# Designing a minibinder for an HU family protein

The target is an HU family DNA-binding protein from Polyangia.

Target sequence: MTRRELIEYVQRQLGGDEAAGEAAELGGRQIGRVLDAAFAGIAEALRSEGRYSHPGFGTFTIKAQPARPGLHPKTGEVIEIAAATTVRFKPAREFKTTLE

Starting binder sequence: GVSEEELIRVVEEALREYGYDEPEDIEYGRKFARLMYEYGLGDNLYLIVINFPDNFLDAFDVFKDAVERGEEVNEEMARKAYEILIQ

Predicted complex (target, then binder):
Amino acid sequence: MTRRELIEYVQRQLGGDEAAGEAAELGGRQIGRVLDAAFAGIAEALRSEGRYSHPGFGTFTIKAQPARPGLHPKTGEVIEIAAATTVRFKPAREFKTTLE
Amino acid sequence: GVSEEELIRVVEEALREYGYDEPEDIEYGRKFARLMYEYGLGDNLYLIVINFPDNFLDAFDVFKDAVERGEEVNEEMARKAYEILIQ
């Protein structure tokens, strides 16, 4: 699914609701702006707090770790552990159940 | 080496940091830590949790899914998780 297809999906979902239908007449352009603003807010939460949780869907996390000395987990040798950023999505139980 | 209690604490903290904070996630985290400790892999898990969280979370996901499917919790399961931890 592309951004354009998501806009069309959202438009169909709202088109049967009188409160959202004719009075709101949501063109693809308006829906696109709302979606872009929503993803910008999610990105800001991830940048500033390292976390965004969406009820019924899941939790996004970002955590950066610096380069540092450590032990190789297999050999026990001292190694340089590279700086890394871990990005994870943990599905909510409710959502995961729909995928089983 | 690390004590079982400290290993459990570190595993629980890591799970919460990465969005695995539902009660069942924490319960499975304790089971995973105890399993790895029982079969002499506690120090290995400890190092991976601290330094390679992606490997830890991948191994944890496989462990949790296997137990939820009803697979037996034994040394074979511990060693399969270890192979993921060290990838």

All structures and binding outcomes here are computed predictions, and none comes from an assay.

## Contacts along the target's strands

Design 1 changes binder glutamate 22 to lysine, asparagine 44 to glutamate, asparagine 51 to alanine and leucine 57 to methionine. The original residues meet target Lys90, Pro73, Arg68 with Ile81, and Arg88, respectively. Predicted affinity is far lower than for the start, and no reliable complex emerges. Reversing the charge beside target Lys90 and losing hydrogen bonds to Arg68 are both plausible causes.

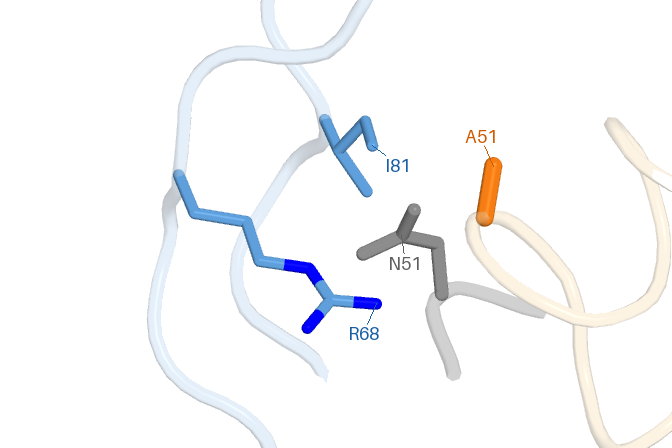
Asparagine 51 to alanine near target Arg68 and Ile81, with old side chains gray, new ones orange and target residues blue. These views use one predicted model apiece and draw its polar contacts as dashes; the discussion ignores those that don't recur across predictions.

Design 2 changes tyrosine 18 to glycine, aspartate 25 to glutamine, isoleucine 50 to asparagine and isoleucine 86 to leucine. These binder positions touch target Lys63 with Thr86, Lys90, Gln65 and Lys74, respectively. The calculation strongly disfavors the set and leaves its placement uncertain. Removing an aromatic ring and a salt bridge together may cost too much.

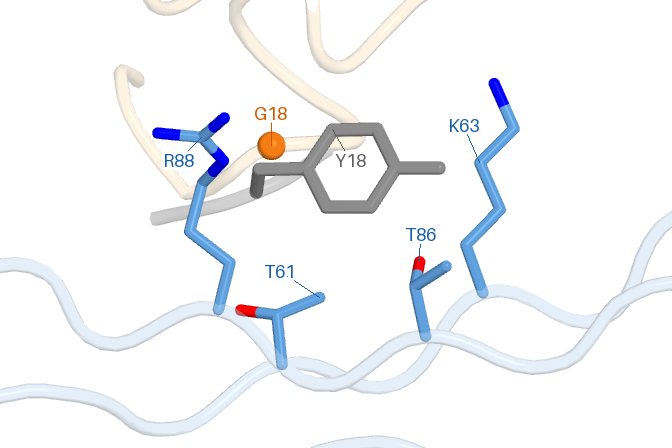
Tyrosine 18 to glycine near target Thr61, Lys63, Thr86 and Arg88.

Design 3 changes glutamate 17 to aspartate and glycine 19 to alanine. Binder Glu17, in helix 1, bonds to target Arg51 and Lys63, while Gly19, in the following loop, only grazes the surface. Predicted affinity is higher, making this the current lead. Binder Asp17 keeps both bonds and Ala19 settles against target Thr59 and Lys90, although binder Glu22 loses its salt bridge. The added methyl group may fill a small gap.

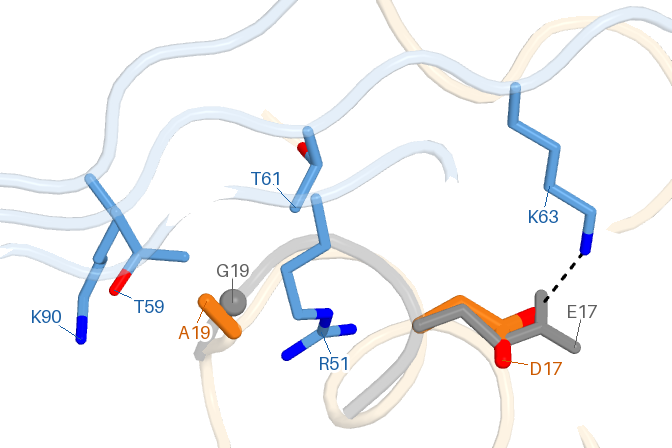
Glutamate 17 to aspartate and glycine 19 to alanine near target Arg51, Thr59, Thr61, Lys63 and Lys90.

Design 4 changes isoleucine 50 to glutamine and aspartate 58 to lysine. The first makes a backbone hydrogen bond with target Gln65, and the second pairs with target Arg88. Predicted affinity falls far below the current lead's, with no dependable binding geometry. Lysine probably turns attraction to that arginine into repulsion.

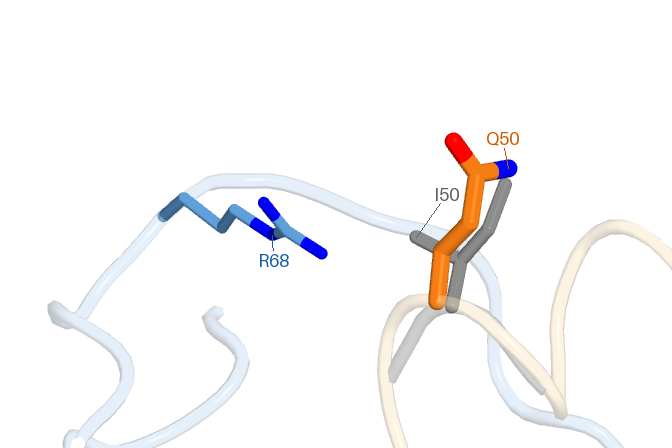
Isoleucine 50 to glutamine near target Arg68.

## The binder's first loop and the helical face

Design 5 changes aspartate 21 to tryptophan and isoleucine 48 to tyrosine. Binder Asp21 now only brushes target Arg51, and Ile48, in helix 3, rests on target Pro73. The pair is disfavored by the calculation. Both rings contact those same partners, but binder Arg16 loses its backbone bond to target Arg51, suggesting that the bulk is awkward to accommodate.

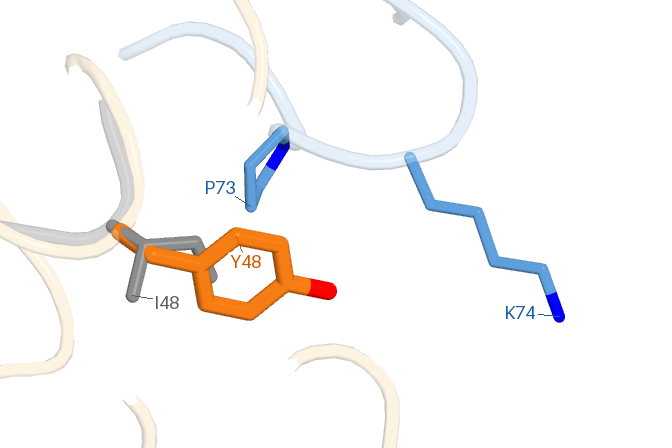
Isoleucine 48 to tyrosine near target Pro73 and Lys74.

Design 6 changes glutamate 22, currently without a steady partner, to leucine, and leucine 57, which lies against target Arg88, to valine. Predicted affinity is much lower, and the binder cannot be placed reliably. Valine may reach the arginine poorly from helix 4, and the loop loses a charge suited to this basic surface.

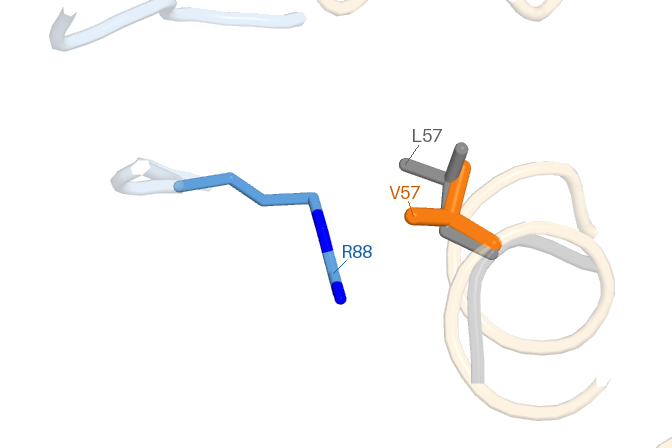
Leucine 57 to valine near target Arg88.

Design 7 changes glutamate 24 to aspartate and leucine 57 to methionine, at contacts with target Arg93 and Arg88, respectively. Predicted affinity is lower. Both contacts survive, but binder Tyr18 and Pro53 leave target Thr86, and Ala19 leaves target Lys90. Even conservative substitutions may shift the fit elsewhere.

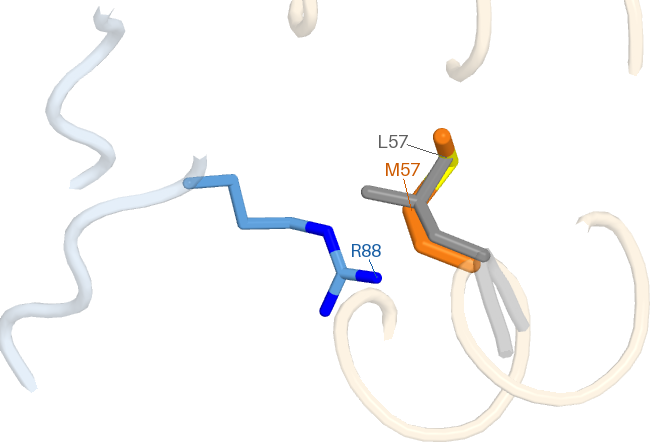
Leucine 57 to methionine near target Arg88.

Design 8 changes the unpaired glutamate 22 to aspartate and aspartate 25, a helix 2 partner of target Lys90, to tyrosine. The calculation strongly disfavors it. Binder Asp22 skims target Arg93, Tyr25 leans on target Lys90, and Asp65 loses its salt bridge to target Lys96. Ring contact seems a poor replacement for charge pairing.

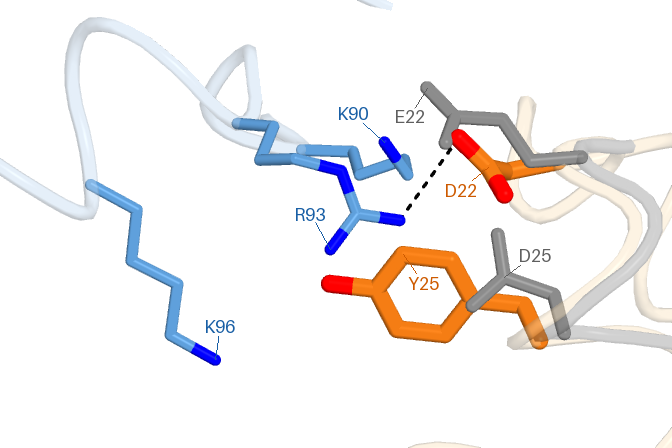
Aspartate 25 to tyrosine and glutamate 22 to aspartate near target Lys90, Arg93 and Lys96.

Design 9 changes alanine 19 to leucine and leucine 47 to glutamine. The alanine sits against target Thr59 and Lys90, and the leucine against target Leu71 and Pro73. Predicted affinity drops sharply, without a trustworthy complex. Leucine may overcrowd the first site, while polar glutamine is ill matched to the nonpolar second.

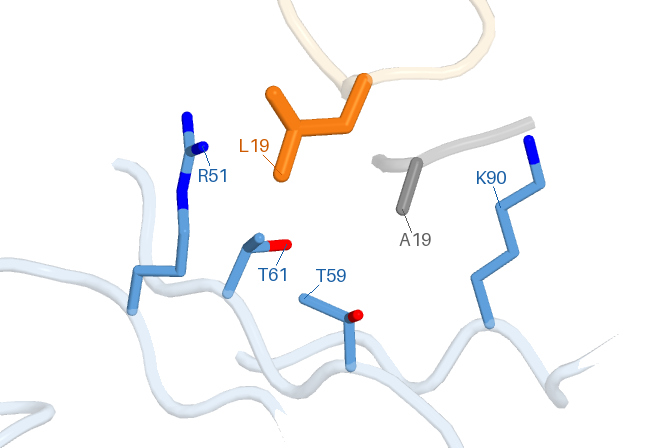
Alanine 19 to leucine near target Arg51, Thr59, Thr61 and Lys90.

Design 10 combines glutamate 22 to leucine with leucine 57 to methionine, again altering the unpaired acid and a contact with target Arg88. It is heavily disfavored by the calculation. Binder Met57 retains that contact and Leu22 hardly reaches the target. Binder Ala19 trades packing for a backbone bond to target Lys90, and Ile50 loses its bond to target Gln65. Since design 7 suffers less with the same methionine, binder Glu22 may matter even without a steady partner.

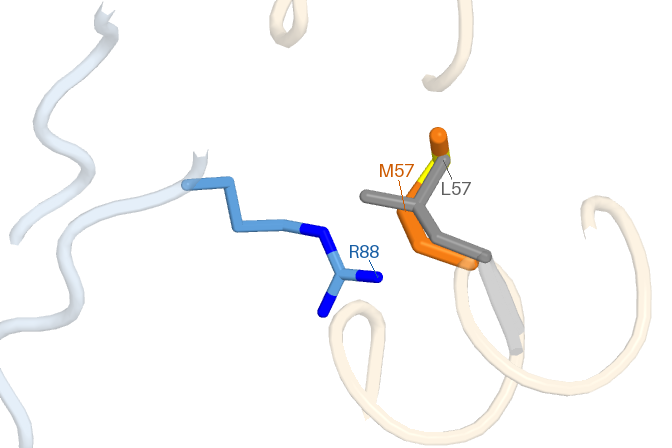
Leucine 57 to methionine beside target Arg88.

## Around target Arg51 and Pro73

Design 11 changes aspartate 21, marginally in touch with target Arg51, to glutamate, and isoleucine 48, against target Pro73, to valine. Predicted affinity rises, and this becomes the current lead. Binder Glu21 forms a salt bridge with the arginine while Val48 keeps the proline contact. The longer acid's reach is a likely explanation, though its effect is not isolated.

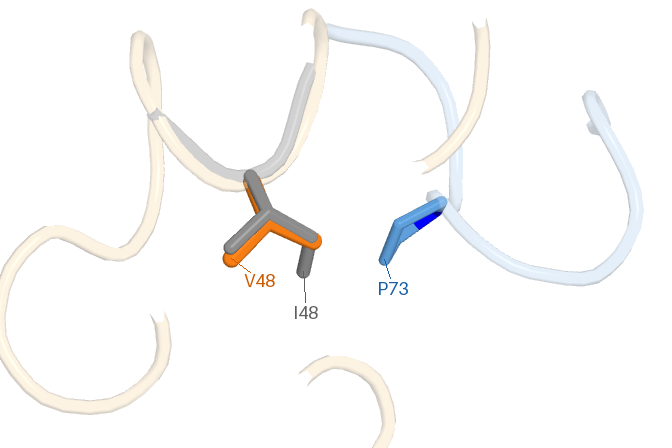
Isoleucine 48 to valine near target Pro73.

Design 12 changes glutamate 21 to methionine, asparagine 44 to aspartate, asparagine 51 to threonine and leucine 57 to phenylalanine. The original residues engage target Arg51, Pro73, Arg68 with Ile81, and Arg88, respectively. Predicted affinity is far lower, and the docking is uncertain. Methionine cannot keep the salt bridge, and aspartate probably cannot donate a hydrogen bond to the proline's backbone.

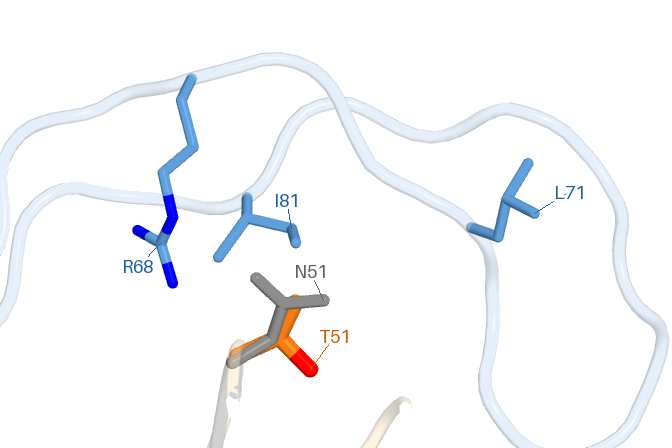
Asparagine 51 to threonine near target Arg68, Leu71 and Ile81, with the variant overlaid on the earlier design's pose.

Design 13 changes glutamate 5 to aspartate, aspartate 17 to glutamate, tyrosine 18 to tryptophan and glutamate 83 to alanine. Binder positions 5 and 83 lack steady contacts; Asp17 bonds to target Arg51 and Lys63, and Tyr18 covers target Lys63, Thr86 and Arg88. Predicted affinity is essentially unchanged, so the current lead stays. Binder Trp18 extends to target Thr61 while Glu17 loses its bonds, effects that may cancel.

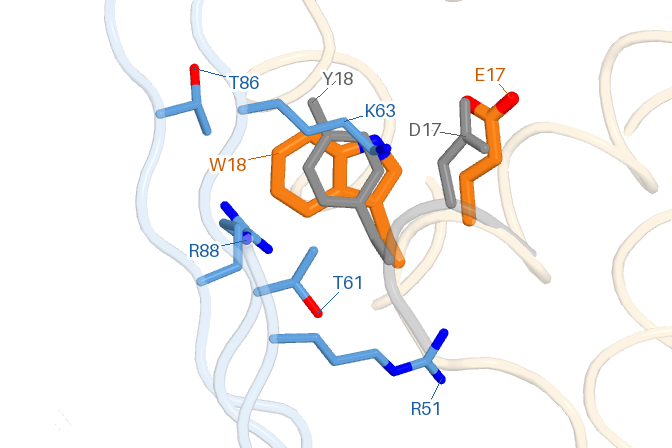
Tyrosine 18 to tryptophan and aspartate 17 to glutamate near target Arg51, Thr61, Lys63, Thr86 and Arg88.

Design 14 changes alanine 19 to glycine, asparagine 44 to aspartate, leucine 47 to arginine and phenylalanine 52 to tyrosine. The alanine touches target Thr59 and Lys90; the others surround target Pro73. The calculation strongly disfavors the combination. Binder Arg47 and Tyr52 maintain contact, but Gly19 loses its packing and Asp44 its hydrogen bond. Those losses, plus added polarity on a nonpolar patch, could explain the decline.

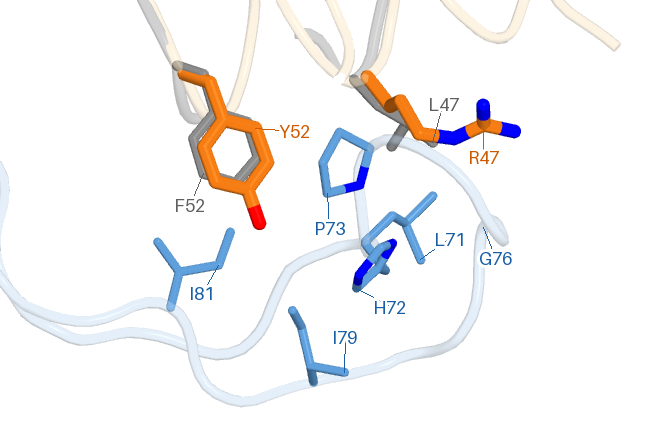
Phenylalanine 52 to tyrosine and leucine 47 to arginine near target Leu71, His72, Pro73, Gly76, Ile79 and Ile81.

## Binder helices 3 and 4 and their neighbors

Design 15 changes proline 53, against target Gln65 and Thr86, to alanine, and aspartate 54, paired with target Arg88, to serine. Predicted affinity holds about level, leaving the current lead in place. Binder Ala53 has no steady contact, but Ser54 hydrogen-bonds to the arginine. Nearby binder Asp58 and Asp61 may supply enough charge.

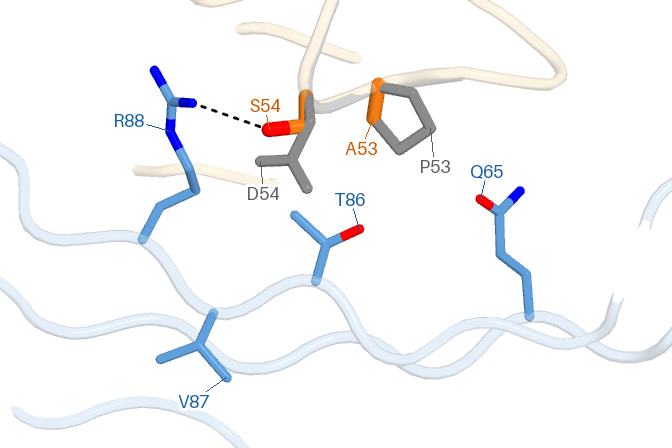
Aspartate 54 to serine and proline 53 to alanine near target Gln65, Thr86, Val87 and Arg88.

Design 16 changes alanine 19 to methionine, glutamate 24 to tyrosine, leucine 47 to serine and leucine 57 to phenylalanine. These positions meet target Thr59 with Lys90, Arg93, Leu71 with Pro73, and Arg88, respectively. Predicted affinity is much lower, with no convincing arrangement. Crowding at binder position 19 and lost nonpolar contact at 47 would echo design 9.

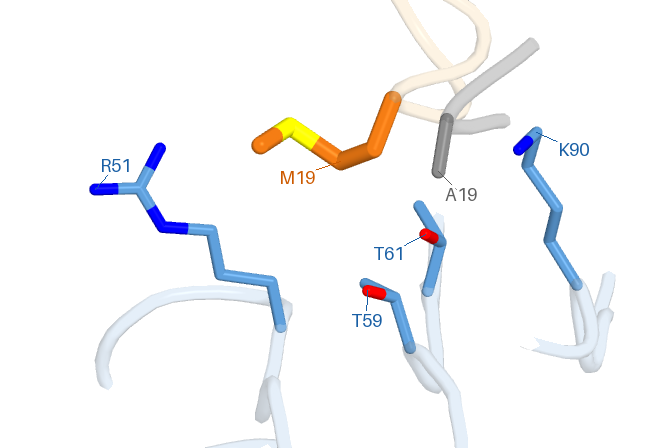
Alanine 19 to methionine near target Arg51, Thr59, Thr61 and Lys90.

Design 17 changes tyrosine 18 to tryptophan, lysine 31 to glutamate, isoleucine 50 to tyrosine and lysine 64 to methionine. Binder Tyr18 covers target Lys63, Thr86 and Arg88; Lys31 has no steady partner; Ile50 bonds through its backbone to target Gln65; and Lys64 lies near the like-charged target Arg93. The calculation favors this design, which becomes the current lead.

Binder Trp18 adds target Thr61, Tyr50 keeps the backbone bond, and Glu22 engages target Lys90 and Arg93. Backbone bonds to target Arg51 and the salt bridge from binder Glu24 are lost. Broader packing and reduced repulsion may both contribute.

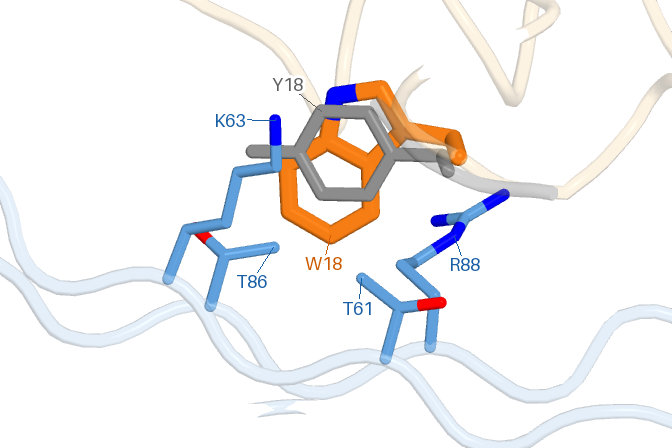
Tyrosine 18 to tryptophan near target Thr61, Lys63, Thr86 and Arg88.

Design 18 changes tyrosine 50, bonded to target Gln65, to asparagine, and isoleucine 86, against target Pro73 and Lys74, to leucine. Predicted affinity is about the same, and the current lead is retained. Both positions keep their contacts, probably because one bond uses the backbone and the other side chain stays similar. This suggests that design 2 suffers mainly from its other substitutions.

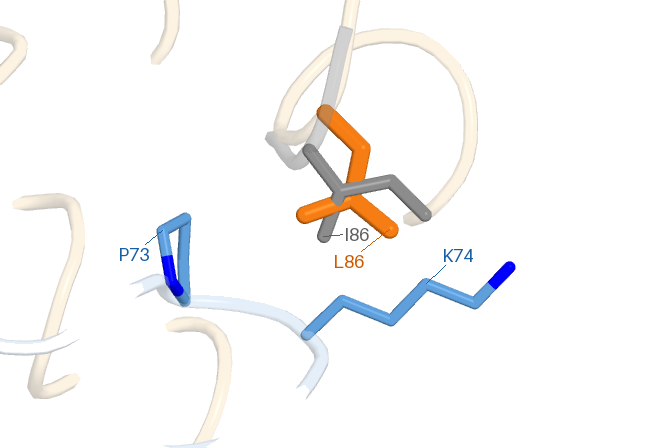
Isoleucine 86 to leucine near target Pro73 and Lys74.

Design 19 changes asparagine 51 to histidine, methionine 64 to isoleucine, aspartate 65 to valine and glutamate 68 to threonine. Binder Asn51 meets target Arg68 and Ile81, and Met64 makes only glancing contact. Binder Asp65 pairs with target Lys96, and Glu68 with target Arg93 and Lys96. Predicted affinity is far lower. Binder His51 stays engaged, but the three helix 4 positions lose contact, and Glu22 loses its partners. The missing salt bridges are a likely cause.

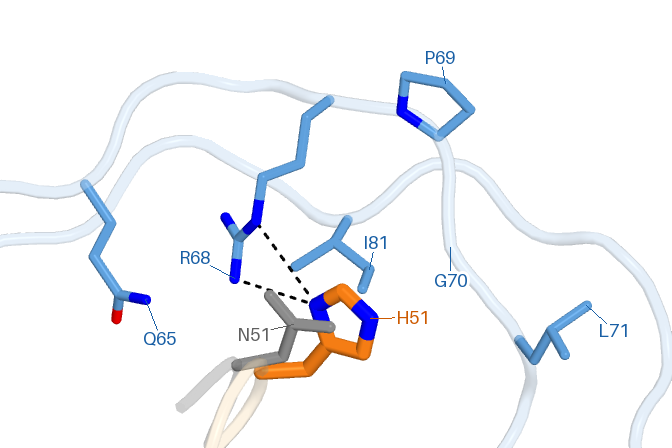
Asparagine 51 to histidine near target Gln65, Arg68, Pro69, Gly70, Leu71 and Ile81.

## What the target asks of a binder

Design 17, carrying the substitutions of designs 3 and 11, is best overall, with a confidently modelled interface and far higher predicted affinity than the start.

Final binder sequence: GVSEEELIRVVEEALRDWAYEEPEDIEYGREFARLMYEYGLGDNLYLVVYNFPDNFLDAFDVFMDAVERGEEVNEEMARKAYEILIQ

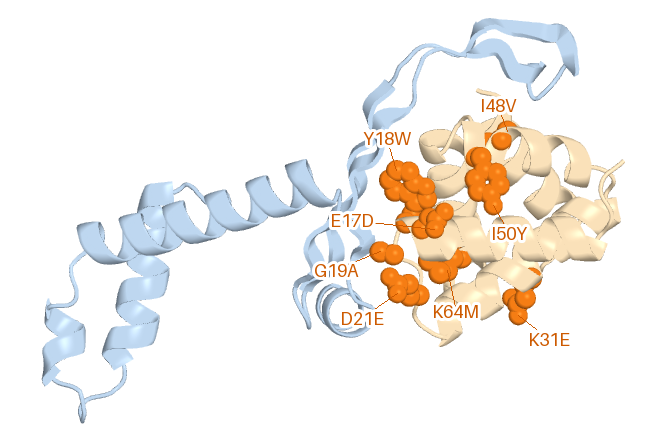
The final complex, with the target pale blue, the binder pale orange and side chains that differ from the start as orange spheres.

The predictions favor acids facing the target's basic residues: binder Asp17 at Lys63, Glu21 at Arg51, Glu22 and Asp25 at Lys90, Asp58 and Asp61 at Arg88, and Asp65 and Glu68 at Lys96. They also favor a large aromatic at binder position 18, alanine at 19 and leucine at 57.

Around target Leu71, Pro73 and Ile81, the favored binder residues are nonpolar Leu47, Val48 and Phe52, flanked by hydrogen-bonding Asn44 and Asn51. Binder positions 50, 53, 54 and 86 appear more tolerant.

Because substitutions are tested in groups, individual preferences remain inferences. The calculations argue against positive charge facing this basic surface, bulk at binder position 19, polarity at 47, and removing the acids that face target Lys90 and Lys96.